# Reshaping a nanobody's CDR3 against a DegP-like PDZ domain

The target is a PDZ domain from the probable periplasmic serine endoprotease DegP-like of *Buchnera aphidicola* subsp. *Schizaphis graminum*.

Target sequence: KNSVSLGDIYTGIEGADLSDCSLNGQKGVKIENIKLNTQASKIGFKKDDIIVEVNQKVINNLNDLKNILDSKPNILVFSVKRG

The binder is a 121-residue nanobody, which starts as: QVQLVESGGGMVQPGGSLRLSCAASGFPFSKYMMSWVRRAPGKGPEWVSVISAKGDKTSYADSVEGRFTISRDNAKNTLYLQMNSLKPEDTALYYCARLGQIGHMILLDYWGQGTQVTVSS

Numbering runs sequentially along each chain, without an antibody scheme. The site on the target centres on a strand, Leu76 to Val80, and a largely hydrophobic patch formed by Ile43, Gly44, Phe45, Phe78 and Val80. Arg82 lies just past the strand.

The starting nanobody lays its CDR3 loop along that strand through backbone hydrogen bonds, while its framework meets the target's Glu53, Gln56 and Ser79. All structures here are computed models, and all outcomes are predictions drawn from them rather than measurements. Each variant is built on the current lead and compared with it.

## Gly100Met/His104Ser/Asp109Gln

Is Gly100Met/His104Ser/Asp109Gln predicted to be the better binder? No, it is predicted worse, and the start remains the current lead.

In the starting CDR3, Gly100 grazes the target's Ile43, His104 pairs backbones with Leu76, and Asp109 forms a salt bridge with Arg82. The variant has no reliable pose. Neutral glutamine cannot make that bridge, a plausible cost, but the three effects cannot be separated.

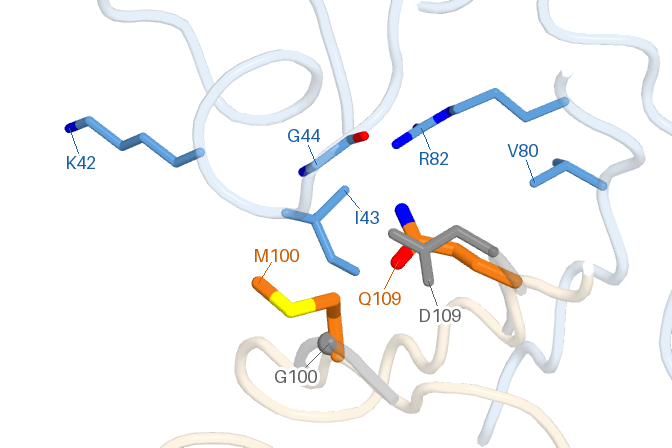
Asp109Gln and Gly100Met near target Ile43 and Arg82, with old side chains gray, new ones orange and target residues blue. Only one of the repeated predictions is pictured each time, with dashes for its possible hydrogen bonds; only those that persist from model to model count as bonds in the text.

## Arg98Gln/Leu107Gln/Tyr110Lys

Is Arg98Gln/Leu107Gln/Tyr110Lys an improvement or a regression? A predicted regression.

Binder Leu107 covers the hydrophobic patch, while Tyr110 rests on the target's Arg82 and Arg98 lies near it. The variant cannot be placed with confidence. It removes one like charge beside Arg82, but probably adds another at 110 and offers the patch a polar amide.

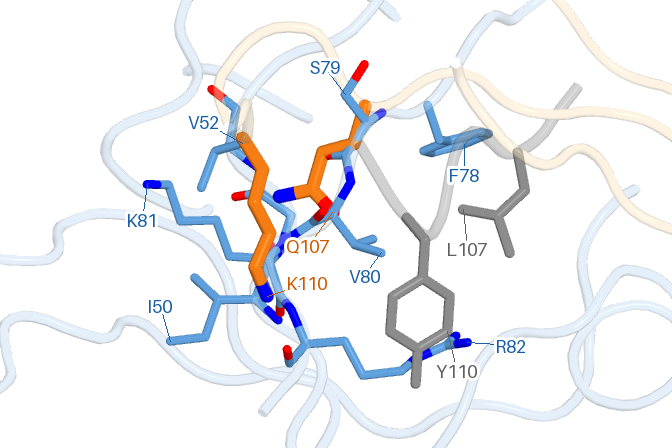
Leu107Gln and Tyr110Lys laid onto the earlier pose, near target Phe78, Val80 and Arg82.

## Gly100Arg/His104Asn

Is Gly100Arg/His104Asn harmful or helpful? Very helpful, the prediction says, and this becomes the current lead.

Where glycine hardly reached the target's Ile43, Arg100 hydrogen-bonds to its backbone. Asn104 keeps the pairing with target Leu76 and adds a bond to the backbone of Asn74. Framework Trp47 and Trp111 also gain hydrogen bonds, to target Gln56 and Val80. These added links probably steady the complex, though neither replacement can take sole credit.

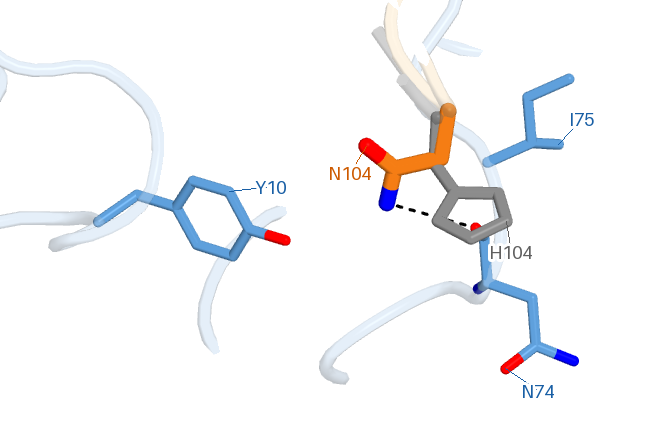
His104Asn beside target Tyr10, Asn74 and Ile75.

## Gln101Lys/Asp109Leu

Does Gln101Lys/Asp109Leu give a better, worse or equivalent binder? A worse one, as modelled.

Position 101 loses its faint touch on the target's Ile43. Leu109 gives up the Arg82 salt bridge, and the pose shifts so that it covers the patch Leu107 held. This suggests that aspartate helps keep the loop in register.

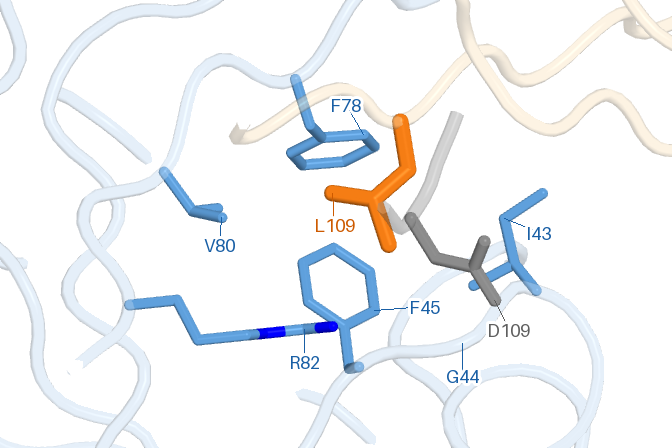
Asp109Leu near target Phe45, Phe78 and Arg82, with the old binder laid onto the new pose.

## Ile106Val/Leu107Ile/Tyr110Trp

Is Ile106Val/Leu107Ile/Tyr110Trp expected to bind better? No, it is predicted far worse.

In the current lead, Ile106 lies against target Ile75 and Val77, Leu107 against the patch, and Tyr110 against Arg82. Each replacement stays in its chemical family, yet no dependable pose emerges. Exact shape seems to matter at one or more of these positions.

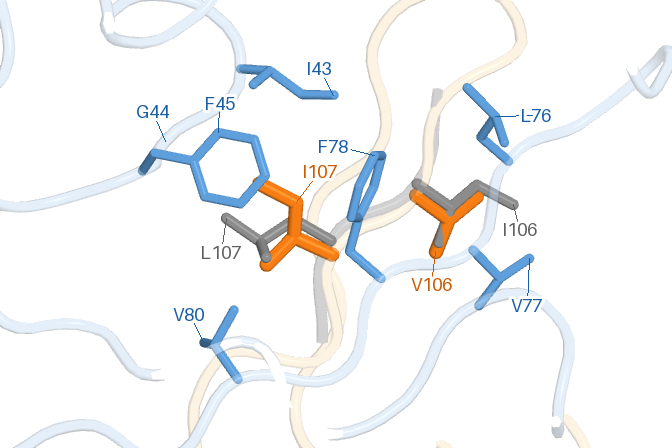
Leu107Ile and Ile106Val with target Ile43, Phe45, Val77 and Phe78.

## Ile102Val

Does Ile102Val improve on the current lead or fall behind? Neither; it is predicted on par, and isoleucine stays.

One carbon smaller, valine keeps contact with Ile43 in the target's helix but loses Lys42. That second contact apparently contributes little.

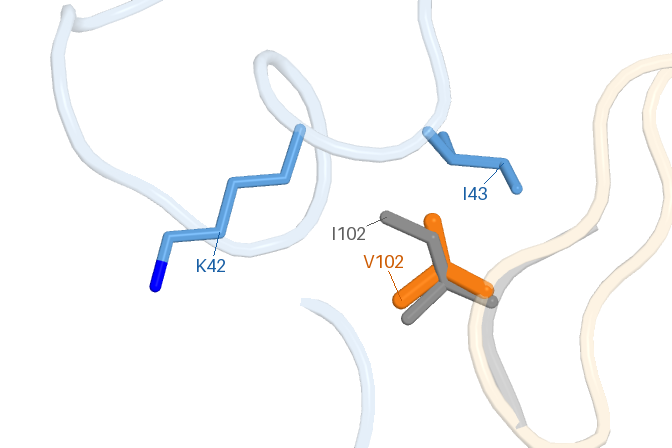
Ile102Val beside target Lys42 and Ile43.

## Arg100Pro/Tyr110Val

Does Arg100Pro/Tyr110Val harm or help? It is predicted to do great harm.

Arg100 bonds to the target's Ile43 backbone and Tyr110 leans on Arg82, whereas the variant finds no convincing pose. Proline may restrict the loop's shape, and valine lacks a broad ring to lay against arginine. Either could be responsible.

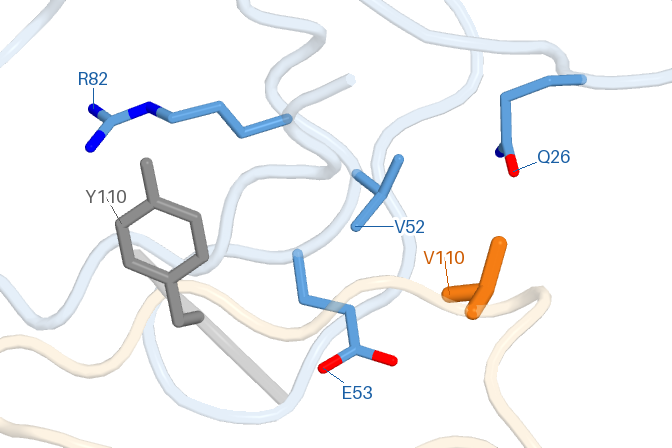
Tyr110Val laid onto the earlier pose, near target Glu53 and Arg82.

## Arg100Asn

Is Arg100Asn better, worse or equivalent? Better by prediction, so it joins the current lead.

The hydrogen bond to the target's Ile43 backbone gives way to packing against that residue, and binder Asn104 gains contact with target Ile75. Arginine's bond is evidently dispensable. A compact, neutral side chain may sit more easily beside the helix.

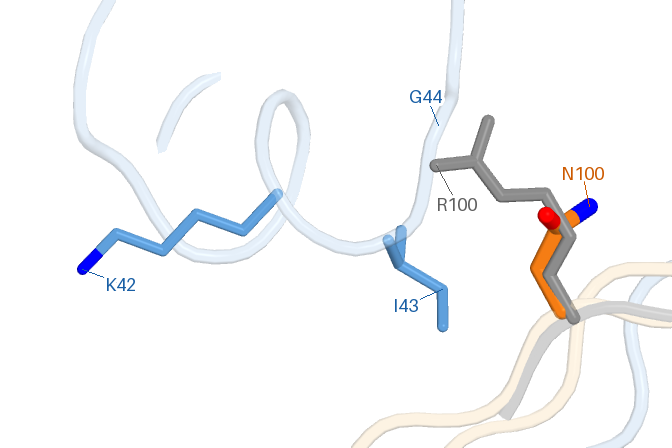
Arg100Asn beside target Lys42, Ile43 and Gly44.

## Arg98Lys

Is Arg98Lys predicted to be the stronger binder? No, it is predicted weaker.

Arg98, at the base of CDR3, looks unfavorable so close to the target's Arg82. Lysine makes no lasting target contact, yet fares worse. The contacts do not explain this.

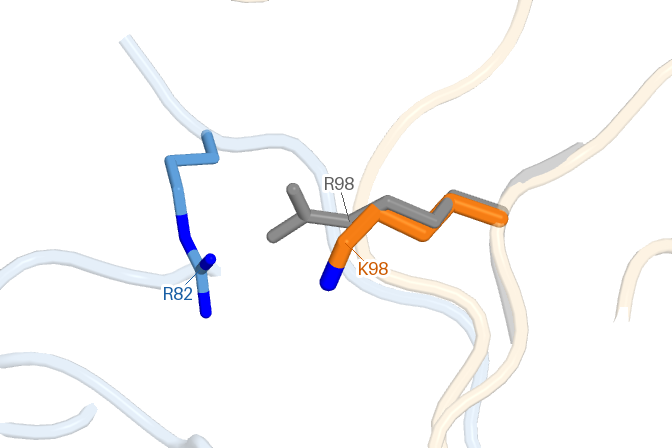
Arg98Lys with target Arg82.

## Leu108Val

Is Leu108Val a step forward or back? Back, in the models.

Both residues pair backbones with target Phe78 and Val80, but the shorter valine touches Ser79 in place of Val77. Binder Asn104 and Met105 also lose their packing on target Ile75 and Phe78, suggesting a looser fit along the loop.

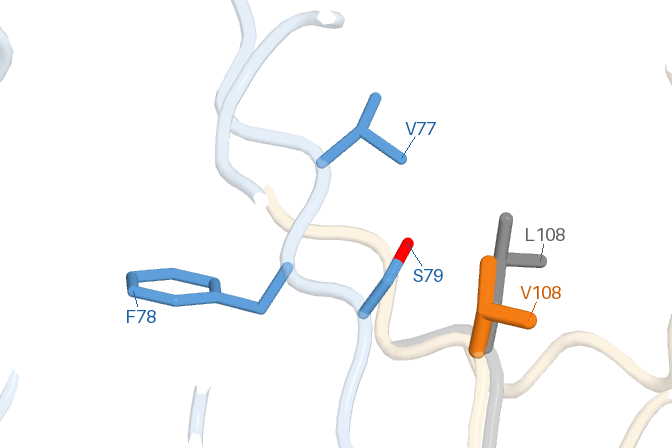
Leu108Val beside target Val77, Phe78 and Ser79.

## Leu108Ile

Is Leu108Ile harmful or helpful? Harmful, by prediction, so leucine stays.

Isoleucine keeps the backbone bonds and the contact with target Val77, and adds Ser79, so the contacts reveal no loss. Like valine, it branches right next to the backbone, a shape that may fit poorly here.

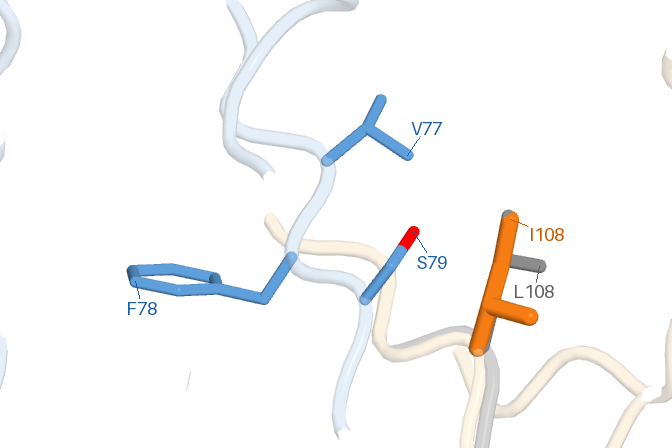
Leu108Ile beside target Val77, Phe78 and Ser79.

## Leu107Tyr

How does Leu107Tyr rate: better, worse or equivalent? Its predicted binding is far worse.

Leucine fits among the target's Ile43, Gly44, Phe45, Phe78 and Val80, and this single replacement leaves no trustworthy pose. A large ring tipped with a hydroxyl is probably more than the patch can accommodate.

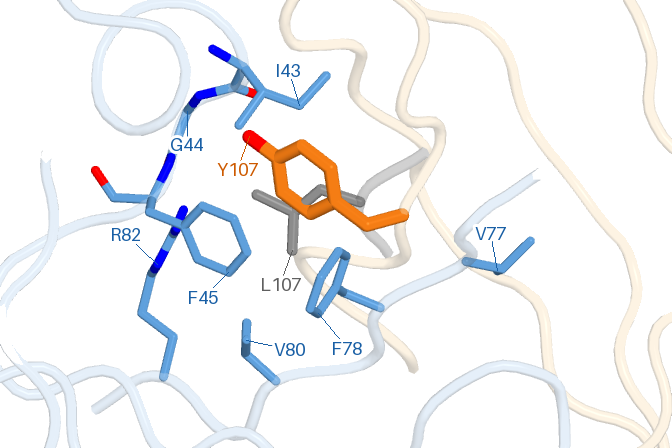
Leu107Tyr laid onto the earlier pose, near target Ile43, Phe45, Phe78 and Val80.

## Asp109Glu

Is Asp109Glu predicted to bind better? No, much worse.

Glutamate retains the salt bridge with target Arg82 and also reaches Val80, and binder Tyr110 gains backbone bonds to both. However, binder Asn104 and Met105 lose packing contacts, and framework Trp47 loses its bond to target Gln56. The extra carbon may pull the interface out of alignment, making length matter alongside charge.

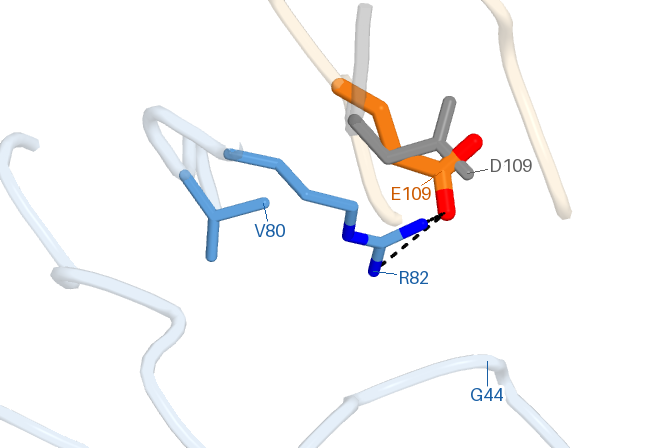
Asp109Glu with target Gly44, Val80 and Arg82.

## Met105Ile/Ile106Tyr/Leu108Tyr

Is Met105Ile/Ile106Tyr/Leu108Tyr an improvement or a regression? A predicted improvement, and all three replacements enter the current lead.

Ile105 keeps methionine's contacts with target Ile13, Ile43 and Phe78, trading Gln39 for Leu76. Both tyrosines retain the backbone pairing and touch target Val77, with Tyr106 adding Ile75 and Tyr108 adding Ser79.

Side chains alternate faces along a strand, so 105 and 107 point toward the helix side while 106 and 108 point the other way. Broad rings may cover that second face better, though the gain belongs to the set.

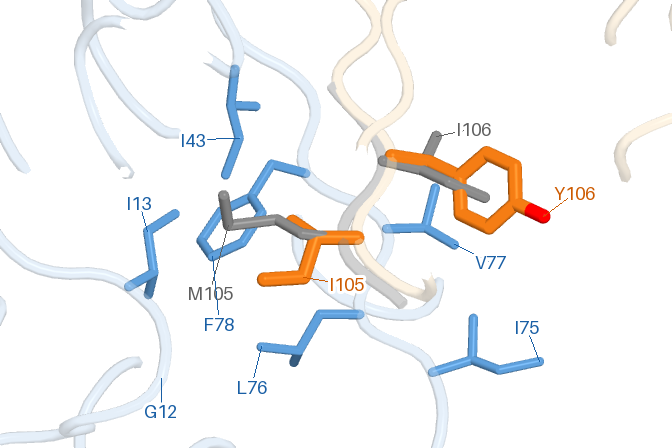
Met105Ile and Ile106Tyr with target Ile13, Ile43, Ile75 and Val77.

## Tyr108Lys

Does Tyr108Lys hurt or help? It hurts predicted binding badly.

Lysine preserves the backbone bonds and the contact with target Ser79 but loses Val77. A flexible, charged chain is probably a poor substitute for a ring over that hydrophobic residue.

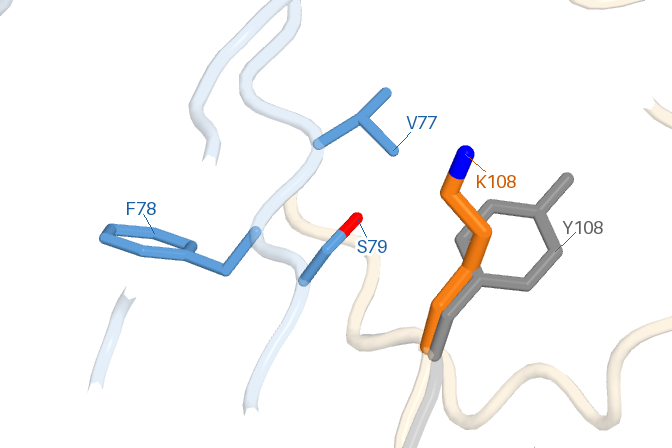
Tyr108Lys beside target Val77, Phe78 and Ser79.

## Tyr108Arg

Does Tyr108Arg make a better, worse or equivalent binder? A worse one, as computed, and tyrosine stays.

Arginine also loses target Val77, but adds a hydrogen bond to Ser79. That may be why it costs less than lysine.

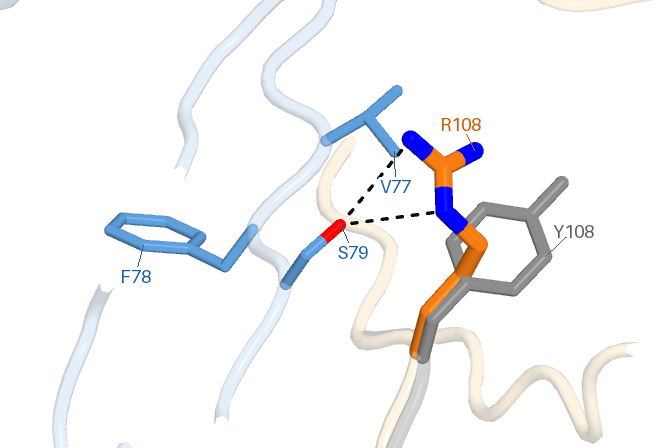
Tyr108Arg beside target Val77, Phe78 and Ser79.

## Asn100Gly/Ile102Phe/Tyr106Lys

Is Asn100Gly/Ile102Phe/Tyr106Lys expected to be the better binder? No, it is predicted far worse.

Gly100 loses what is by now a light touch on the target's Ile43, while Phe102 adds Gln39 to its helix contacts. Lys106 keeps the backbone pairing and target Val77, but both it and binder Asn104 lose Ile75. Uncovering Ile75 is one plausible cause among the combined changes.

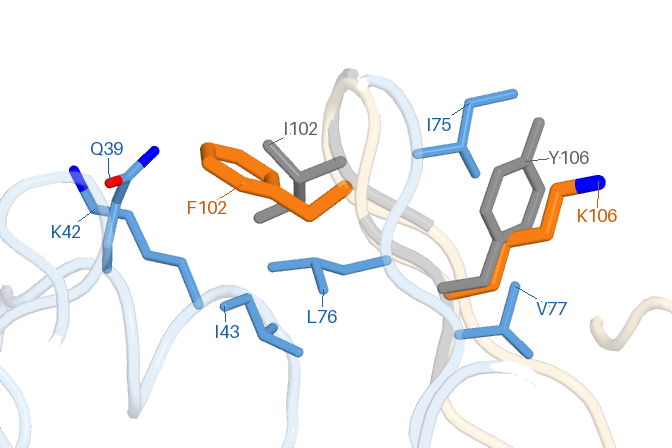
Tyr106Lys and Ile102Phe with target Gln39, Ile43, Ile75 and Val77.

## Asn104Asp/Ile105Met/Tyr108Arg

Is Asn104Asp/Ile105Met/Tyr108Arg an advance or a regression? A predicted regression, so the current lead stands.

Asp104 loses the bond to the target's Asn74 backbone, probably because it lacks asparagine's side-chain donor. Met105 holds on to target Ile13 alone. Arg108 gains a salt bridge with target Glu53 and a hydrogen bond to Ser79 but leaves Val77. The new polar contacts apparently fail to repay the losses.

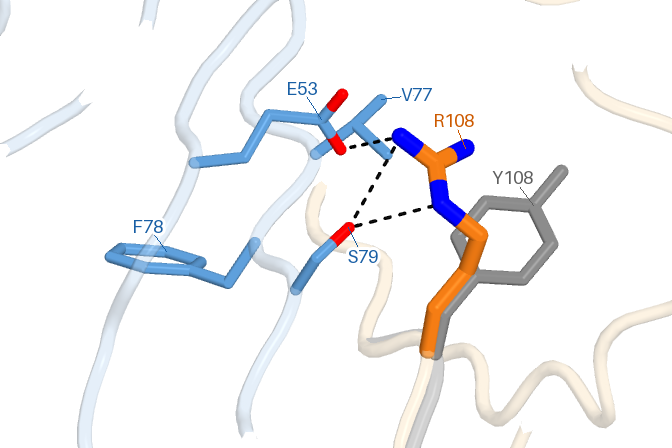
Tyr108Arg with target Glu53, Val77, Phe78 and Ser79.

## The resulting design

The best design carries Gly100Asn/His104Asn/Met105Ile/Ile106Tyr/Leu108Tyr. It is predicted to bind far better than the start, with a confidently modelled interface.

Its sequence: QVQLVESGGGMVQPGGSLRLSCAASGFPFSKYMMSWVRRAPGKGPEWVSVISAKGDKTSYADSVEGRFTISRDNAKNTLYLQMNSLKPEDTALYYCARLNQIGNIYLYDYWGQGTQVTVSS

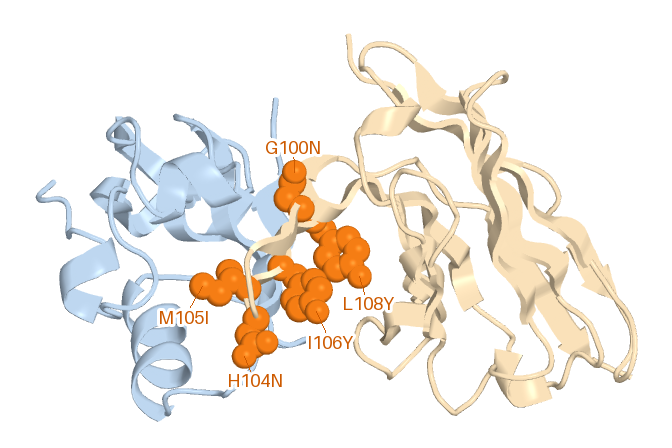
The final complex, with the target pale blue, the binder pale orange and side chains that differ from the start as orange spheres.

## What this target wants from a binder

The predictions favor a CDR3 whose residues 104, 106 and 108 pair backbones with the target's Leu76, Phe78 and Val80. On the helix side they favor aliphatic side chains: leucine at 107, isoleucine at 105, and isoleucine or valine at 102. On the other face, tyrosines at 106 and 108 cover target Ile75, Val77 and Ser79.

Around this core, the favored binder has asparagine at 100 and 104, arginine at 98, and Asp109 and Tyr110 against the target's Arg82. The preferences at 104, 105, 106 and 110 rest only on combined replacements, so they are less certain.

The models argue against tyrosine at 107, lysine at 98, positive or beta-branched residues at 108, and lengthening Asp109. Removing that aspartate's charge also looks risky. Several variants gain hydrogen bonds or a salt bridge and still lose predicted affinity, so the fit of the whole loop seems to count for more than any added contact.